The target is a type II toxin-antitoxin system death-on-curing family toxin from Methanoregula sp.

Target sequence: MSDLSVERVVVIHNDIIEEYGGERGVRDLATIENLIYYRLDCKGTIFYKASIVLHSICTEHPFIDGNKRTAFVVADNLLKDGGYCIQTSNDEVVKFMLEVAQYTHTIASVEKWIKENAFLQTA

Starting nanobody, numbered sequentially along the chain: EVQLVESGGGLVQAGGSLGLSCSASGLTSDGYAMGWYRQAPGKQREFVARISDEGYIKYADTVKGRFTISRDNAKNTVYLQMNSLKPEDTAVYYCSSLDFKFNRYWGQGTLVTVSS

Co-folded model of the target and the binder:
Amino acid sequence: MSDLSVERVVVIHNDIIEEYGGERGVRDLATIENLIYYRLDCKGTIFYKASIVLHSICTEHPFIDGNKRTAFVVADNLLKDGGYCIQTSNDEVVKFMLEVAQYTHTIASVEKWIKENAFLQTA
Amino acid sequence: EVQLVESGGGLVQAGGSLGLSCSASGLTSDGYAMGWYRQAPGKQREFVARISDEGYIKYADTVKGRFTISRDNAKNTVYLQMNSLKPEDTAVYYCSSLDFKFNRYWGQGTLVTVSS
């Protein structure tokens, strides 16, 4: 399985703020630590684990800014480590992430969306 | 398919002004940042300016106060107004975009030459 770490999540956030703007920073480190060390320490597919990551970061807001983008990119990176990538339009991703941020999705419905849109990476 | 097409490059005298534009196709205005990089002969490509879909703007220190980035979401176009041009601003200027999925796209570039 991939080696997702607290440090990797924070680096991704920093890169996102550098490229898109907003305020850099971790608002709630404990949420990130609980995600990495407890919630992802489970039996499940890469799709299930990606859904936990995406939902947790997007709805629990461990960062000052950029939580939607960080949530998606971290989840996508986890999928890529497993040999998958999200293959859908930018508009569909933006729409979906806005829905998640509005608390209209569960981890199960996020997993369903991921399975519908994730495909094996080709060389 | 994302395509970025730059225009507005040319020859200008030091102290002069030049406006660049970049039209994007295959993207909507939501969920991505657009910007400009430049590459002078024999140098690495360097960041110039970017503007996000939410309006966050950043400039390289070397161009602050002289260059202005803006975007027209209705036209899906980003602009770079370059004032007080110096010979060291001579470079190929590349439009760039970064979508919500963190994929970066590049234009073909437009040459700006600033003569002394």

All structures and binding effects described here are predicted by computer rather than measured at the bench.

## Variant 1

With Y32F/Y56S/F100W, the nanobody ranks worse than the starting design. Its original F100, in CDR3, nestles among target K68, R69, F72, V93, V94 and M97. Tryptophan may be too large for this mostly nonpolar pocket, but the variant has no reliable pose, and the other substitutions could contribute.

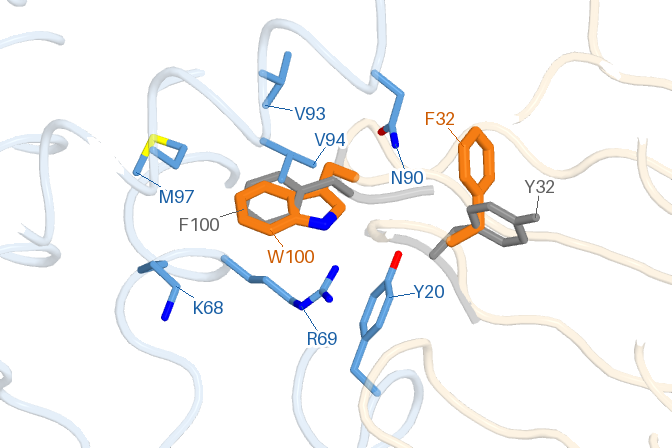
F100W and Y32F near target Y20, R69 and M97, with old side chains gray, new ones orange and target residues blue. Throughout, dashed lines are the polar contacts of just the one model drawn; some don't hold up in repeat predictions, and the text doesn't count them.

## Variant 2

D30N/Y56V/L98F comes out far behind the start in the prediction. Binder L98 normally rests against target E19 and Y20, with its backbone hydrogen-bonded to Y20. A rigid ring might disturb that close fit, although the new contacts are uncertain.

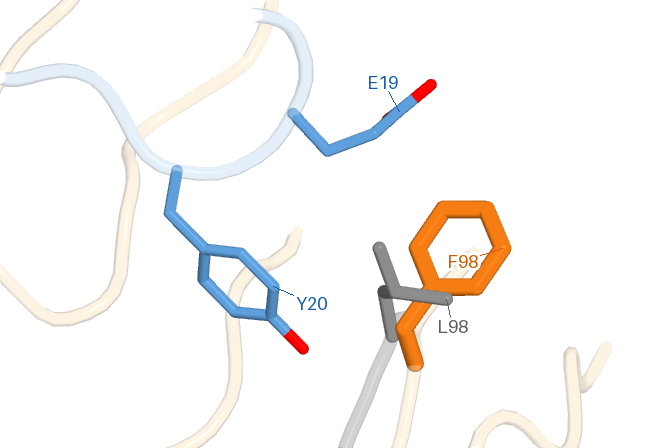
L98F beside target E19 and Y20, overlaid on the earlier pose.

## Variant 3

S52T/L98Y/F102M is predicted to impair binding severely. All three original side chains touch target Y20, and binder F102 also reaches target D15, I16 and E19. Reshaping so much around Y20 at once may spoil the fit, but without a dependable structure no single substitution can be blamed.

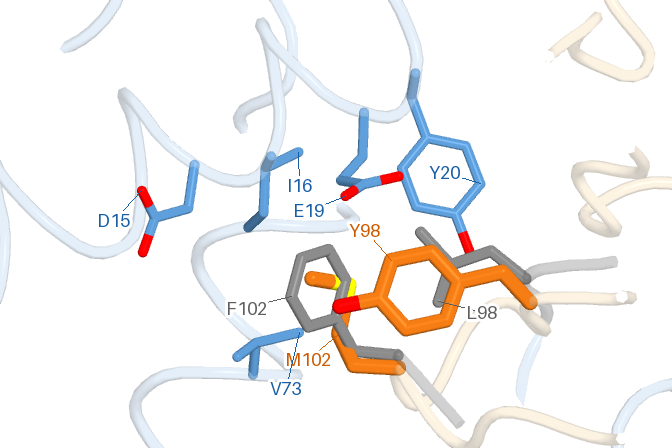
F102M and L98Y near target I16, E19 and Y20.

## Variant 4

T28S/G31R/S52G is predicted to be harmless, with no net gain, so the start remains the best design so far. Binder T28's hydrogen bond to target D91 disappears, but binder S29 supplies a replacement. The new R31 touches target V94 while bringing positive charge close to target R69, and binder G52 only grazes target Y20. Gains and losses plausibly cancel.

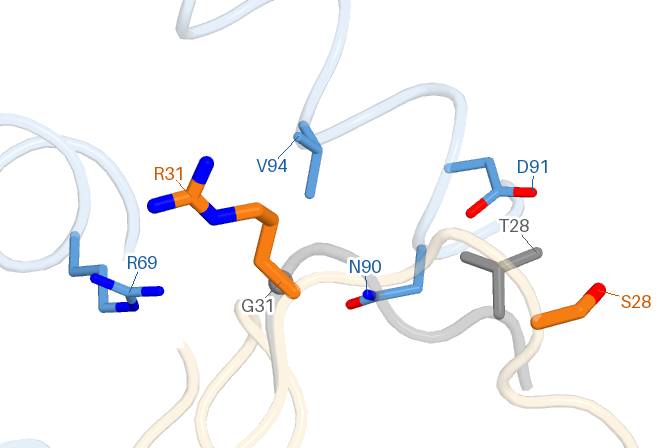
G31R and T28S near target R69, D91 and V94.

## Variant 5

D30G/D53P/Y56K ranks about level with the start and is not kept. Binder D53 gives up its salt bridge to target R69, and the proline leans on target Y20 instead. Binder E54 takes over the bridge, which may explain the tolerance. Lysine at 56 still covers target G21 and G22.

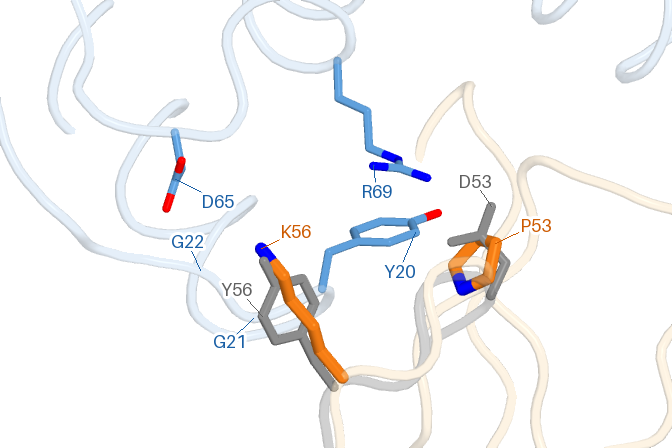
Y56K and D53P near target Y20, G21, G22 and R69.

## Variant 6

Y56G/D99L/F102Y ranks far worse than the start. Glycine removes the ring that lay along target Y20, G21 and G22, while tyrosine adds a hydroxyl to a side chain touching the target's nonpolar I16. Either could be costly, as could replacing the aspartate beside target N90; the modelled complex is too uncertain to tell.

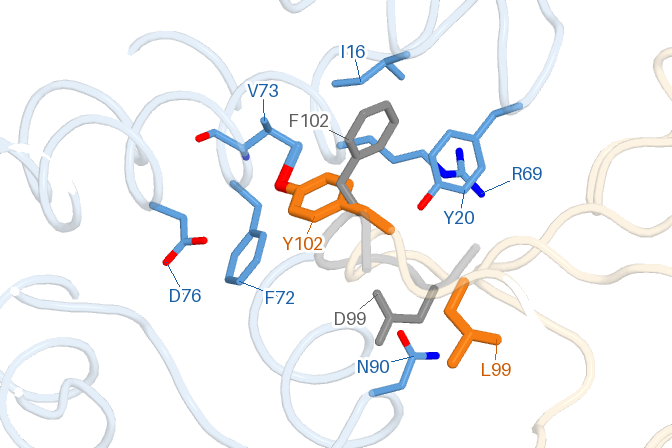
F102Y and D99L near target I16, Y20, R69 and N90.

## Variant 7

The prediction puts Y56D/L98N/F102L behind the start. Binder Y56 and L98 both offer nonpolar surface to target Y20, and aspartate and asparagine are poor partners for an aromatic ring. Lost packing is a reasonable guess, though no trustworthy pose confirms it.

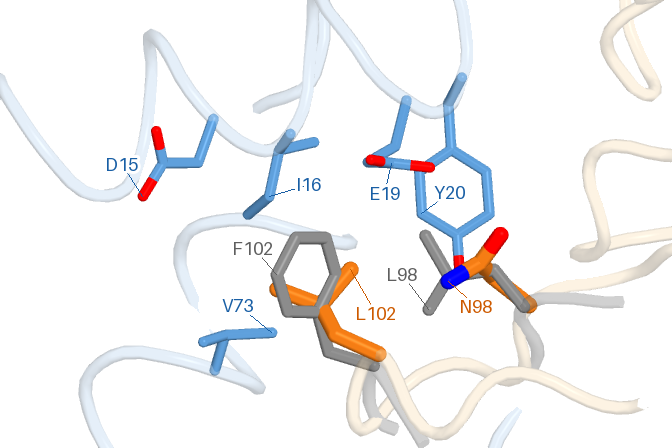
F102L and L98N near target I16, E19 and Y20.

## Variant 8

G31D/A33K/F100Y is predicted to be very harmful. A long, charged lysine replaces the small alanine against target Y20, and the ring in the V93/M97 pocket of the target gains a hydroxyl. Burying polar groups without partners is expensive, which may be why the binder finds no convincing placement.

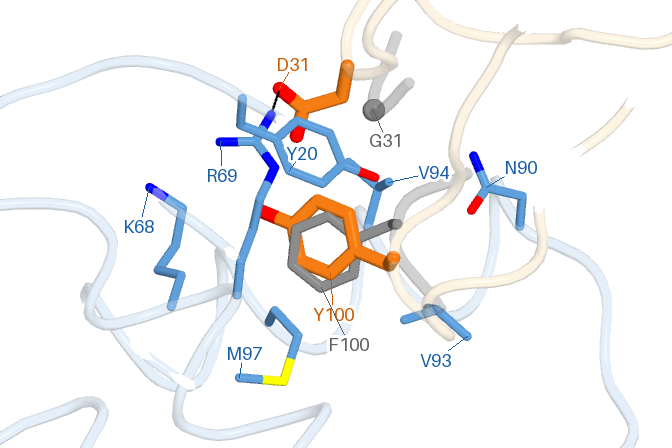
F100Y and G31D near target R69, V93 and M97.

## Variant 9

Y56L/D99Y/R104Y falls far behind the start in the prediction. Binder R104 forms a salt bridge with target E19 that tyrosine cannot reproduce, and a ring at binder position 99 might crowd target N90. Both ideas rest on the old contacts, since the new arrangement is unresolved.

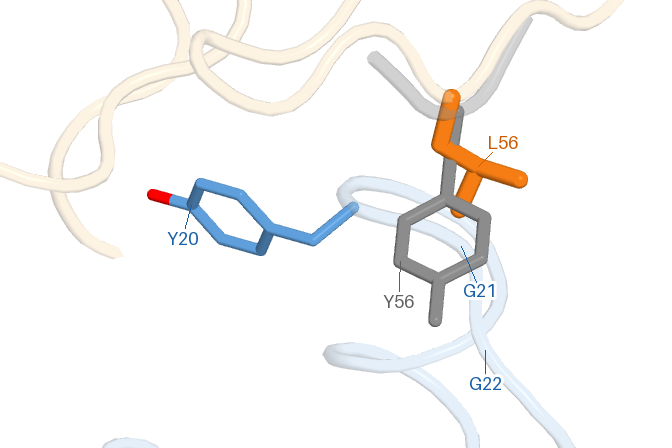
Y56L beside target Y20, G21 and G22, overlaid on the earlier pose.

## Variant 10

T28N/A33V/K58Y ranks better and becomes the best design so far. Binder position 58 trades a salt bridge with target E18 for a ring lying along target G21, G22 and E23; glycines leave the backbone exposed, which suits a flat side chain. Binder V33 keeps the contact with target Y20, while N28 lets go of target D91.

The whole pose also shifts. Binder R50 leaves target E18 and E19 to pair with D65, binder S52 hydrogen-bonds to that same aspartate, and binder D53 gains a salt bridge to target K68. This CDR2 network may matter as much as any one substitution. All three substitutions are carried forward.

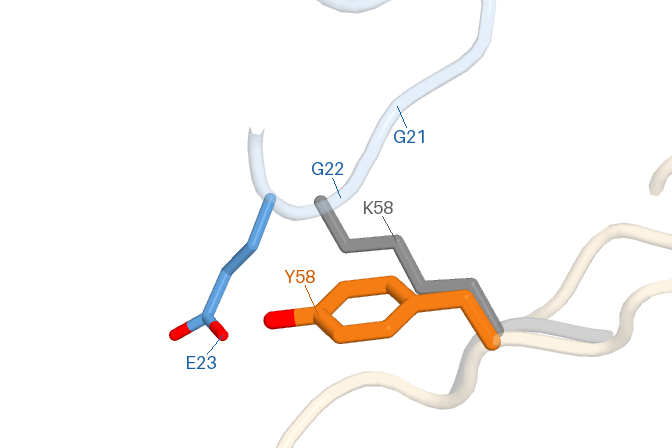
K58Y beside target G21, G22 and E23, with the old binder overlaid on the new pose.

## Variant 11

Y58K/D99E/R104Y ranks far worse than variant 10. Restoring lysine removes the ring from the target's glycine loop, and binder R104, now hydrogen-bonded to the backbone of target E19, is lost too. Even lengthening binder D99 might disturb its backbone bond to target R69. No clear pose emerges to separate these possibilities.

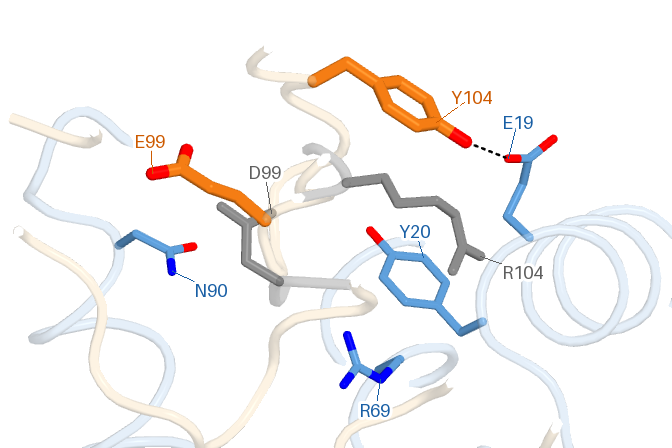
D99E and R104Y near target E19, R69 and N90.

## Variant 12

Y56M/F100M/F102M is predicted to improve binding over variant 10 and is carried forward as the best design so far. Binder M100 occupies the same pocket as the phenylalanine, though without touching target F72. Binder M102 retains target I16, E19 and R69 but loses V73, and binder M56 stays on target D65 while releasing I64.

Elsewhere, binder G31 regains a backbone hydrogen bond to target R69, and binder F47 and K101 meet target G21 and N90, respectively. Methionine is nonpolar but flexible, so it may let the surrounding interface settle. The credit belongs to the set, especially since F102M also appears in the unsuccessful variant 3.

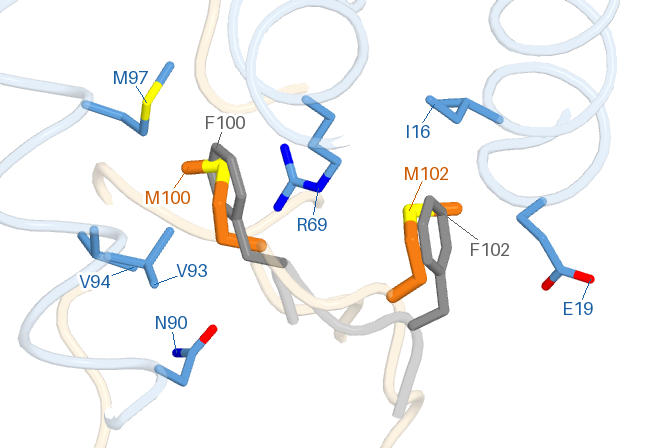
F100M and F102M among target I16, E19, R69, V93 and M97.

## Variant 13

V33Y/D53K/L98Y is predicted to impair binding sharply relative to variant 12. Binder D53 pairs with target K68 and R69, so lysine would turn attraction into repulsion. The tyrosines may also overcrowd target Y20, though the variant cannot be placed with confidence.

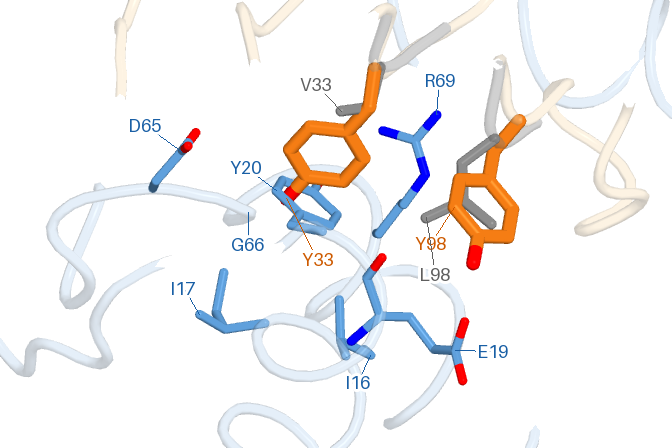
L98Y and V33Y near target E19, Y20 and R69, overlaid on the earlier pose.

## Variant 14

With M56K/M102K/R104K, the design comes out far behind in the prediction. Lysine at 102 would bring charge against target I16, and at 104 it lacks arginine's broad hydrogen-bonding group for target E19. The nearby acidic residues apparently do not compensate, although the new geometry is unknown.

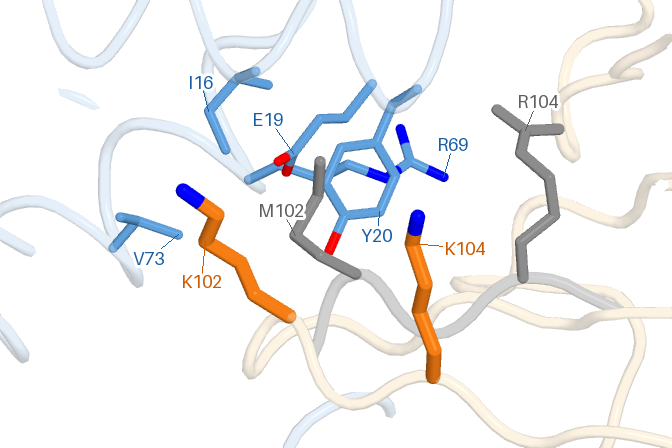
M102K and R104K near target I16, E19 and R69.

## Variant 15

S52H/E54G/M100D ranks far worse than the best design so far. Aspartate in the largely nonpolar pocket is a likely liability. However, binder S52 hydrogen-bonds to target D65, and binder E54 to the backbone of target G66, N67 and K68, so those replacements could also explain why no credible pose appears.

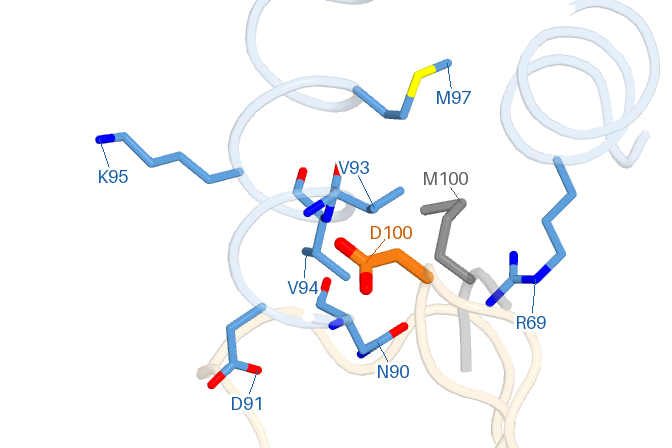
M100D among target R69, V93, V94 and M97, overlaid on the earlier pose.

## Variant 16

R50E/E54M/L98F is predicted to be strongly harmful. Reversing binder R50's charge would set an acid against target D65, and methionine cannot match the hydrogen bonds binder E54 makes around target N67. These explanations remain tentative because the variant's placement is unreliable.

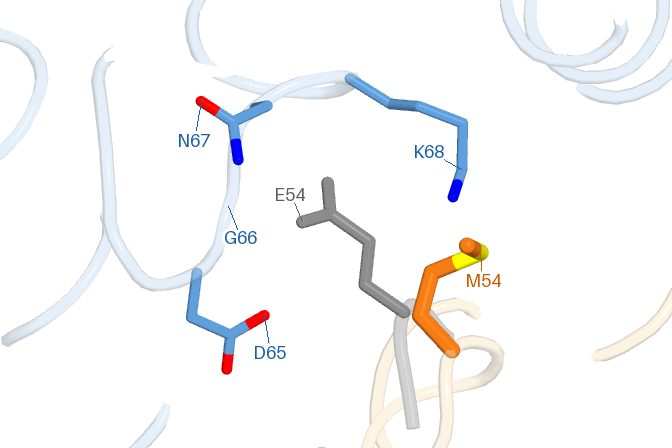
E54M beside target D65, G66, N67 and K68, overlaid on the earlier pose.

## Variant 17

D30W/R50H/D99S ranks worse than variant 12. Tryptophan adds packing against target V94 and L98, where the aspartate had little contact. But binder H50 lacks the salt bridge to target D65 and the hydrogen bond to target G21, and binder S99 no longer rests on target N90. Although binder Y58 now hydrogen-bonds to target D65, the losses seem to outweigh the gains.

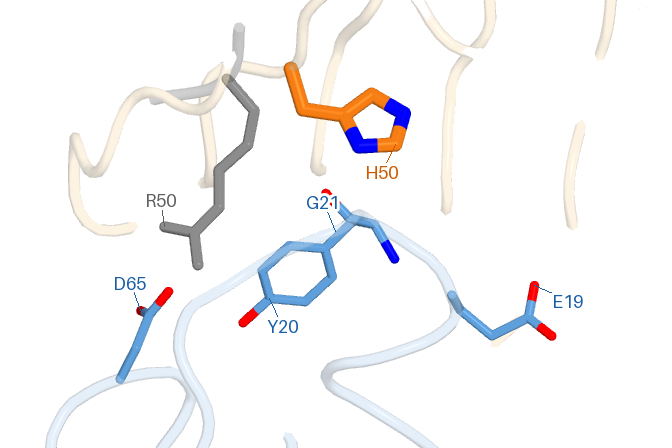
R50H near target E19, Y20, G21 and D65.

## The final design and what the target favors

Variant 12 is the best overall, carrying T28N/A33V/Y56M/K58Y/F100M/F102M. It ranks far better than the start, and its interface is predicted with moderate confidence.

Final sequence: EVQLVESGGGLVQAGGSLGLSCSASGLNSDGYVMGWYRQAPGKQREFVARISDEGMIYYADTVKGRFTISRDNAKNTVYLQMNSLKPEDTAVYYCSSLDMKMNRYWGQGTLVTVSS

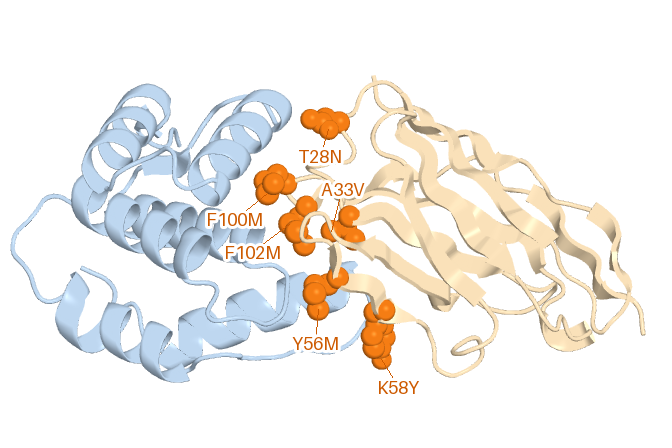
The final complex, with the target pale blue, the binder pale orange and side chains that differ from the start as orange spheres.

Because substitutions always come in groups here, preferences at single positions are inferences. In CDR3, the predictions favor nonpolar side chains of moderate size: binder position 100 fills the pocket by target V93, V94 and M97, and position 102 covers target I16. Phenylalanine serves at both, and the best design uses methionine. Around target Y20, they favor a small nonpolar residue at binder position 33 and leucine at 98, with tyrosine at 58 along the target's neighboring glycine loop.

Around this core, the predictions favor matched polar partners: binder R50 and S52 with target D65, binder D53 with target K68 and R69, binder E54 with the backbone around target N67, and binder R104 with target E19. Binder positions 28, 30 and 56 appear more forgiving.

The predictions argue against charged or hydroxyl-bearing side chains at binder positions 100 and 102, tryptophan at 100, bulky residues at 33 and 98, and charge reversals at 50 and 53. They also favor leaving binder L98, D99 and R104 alone, since every variant that replaces one of them comes out behind.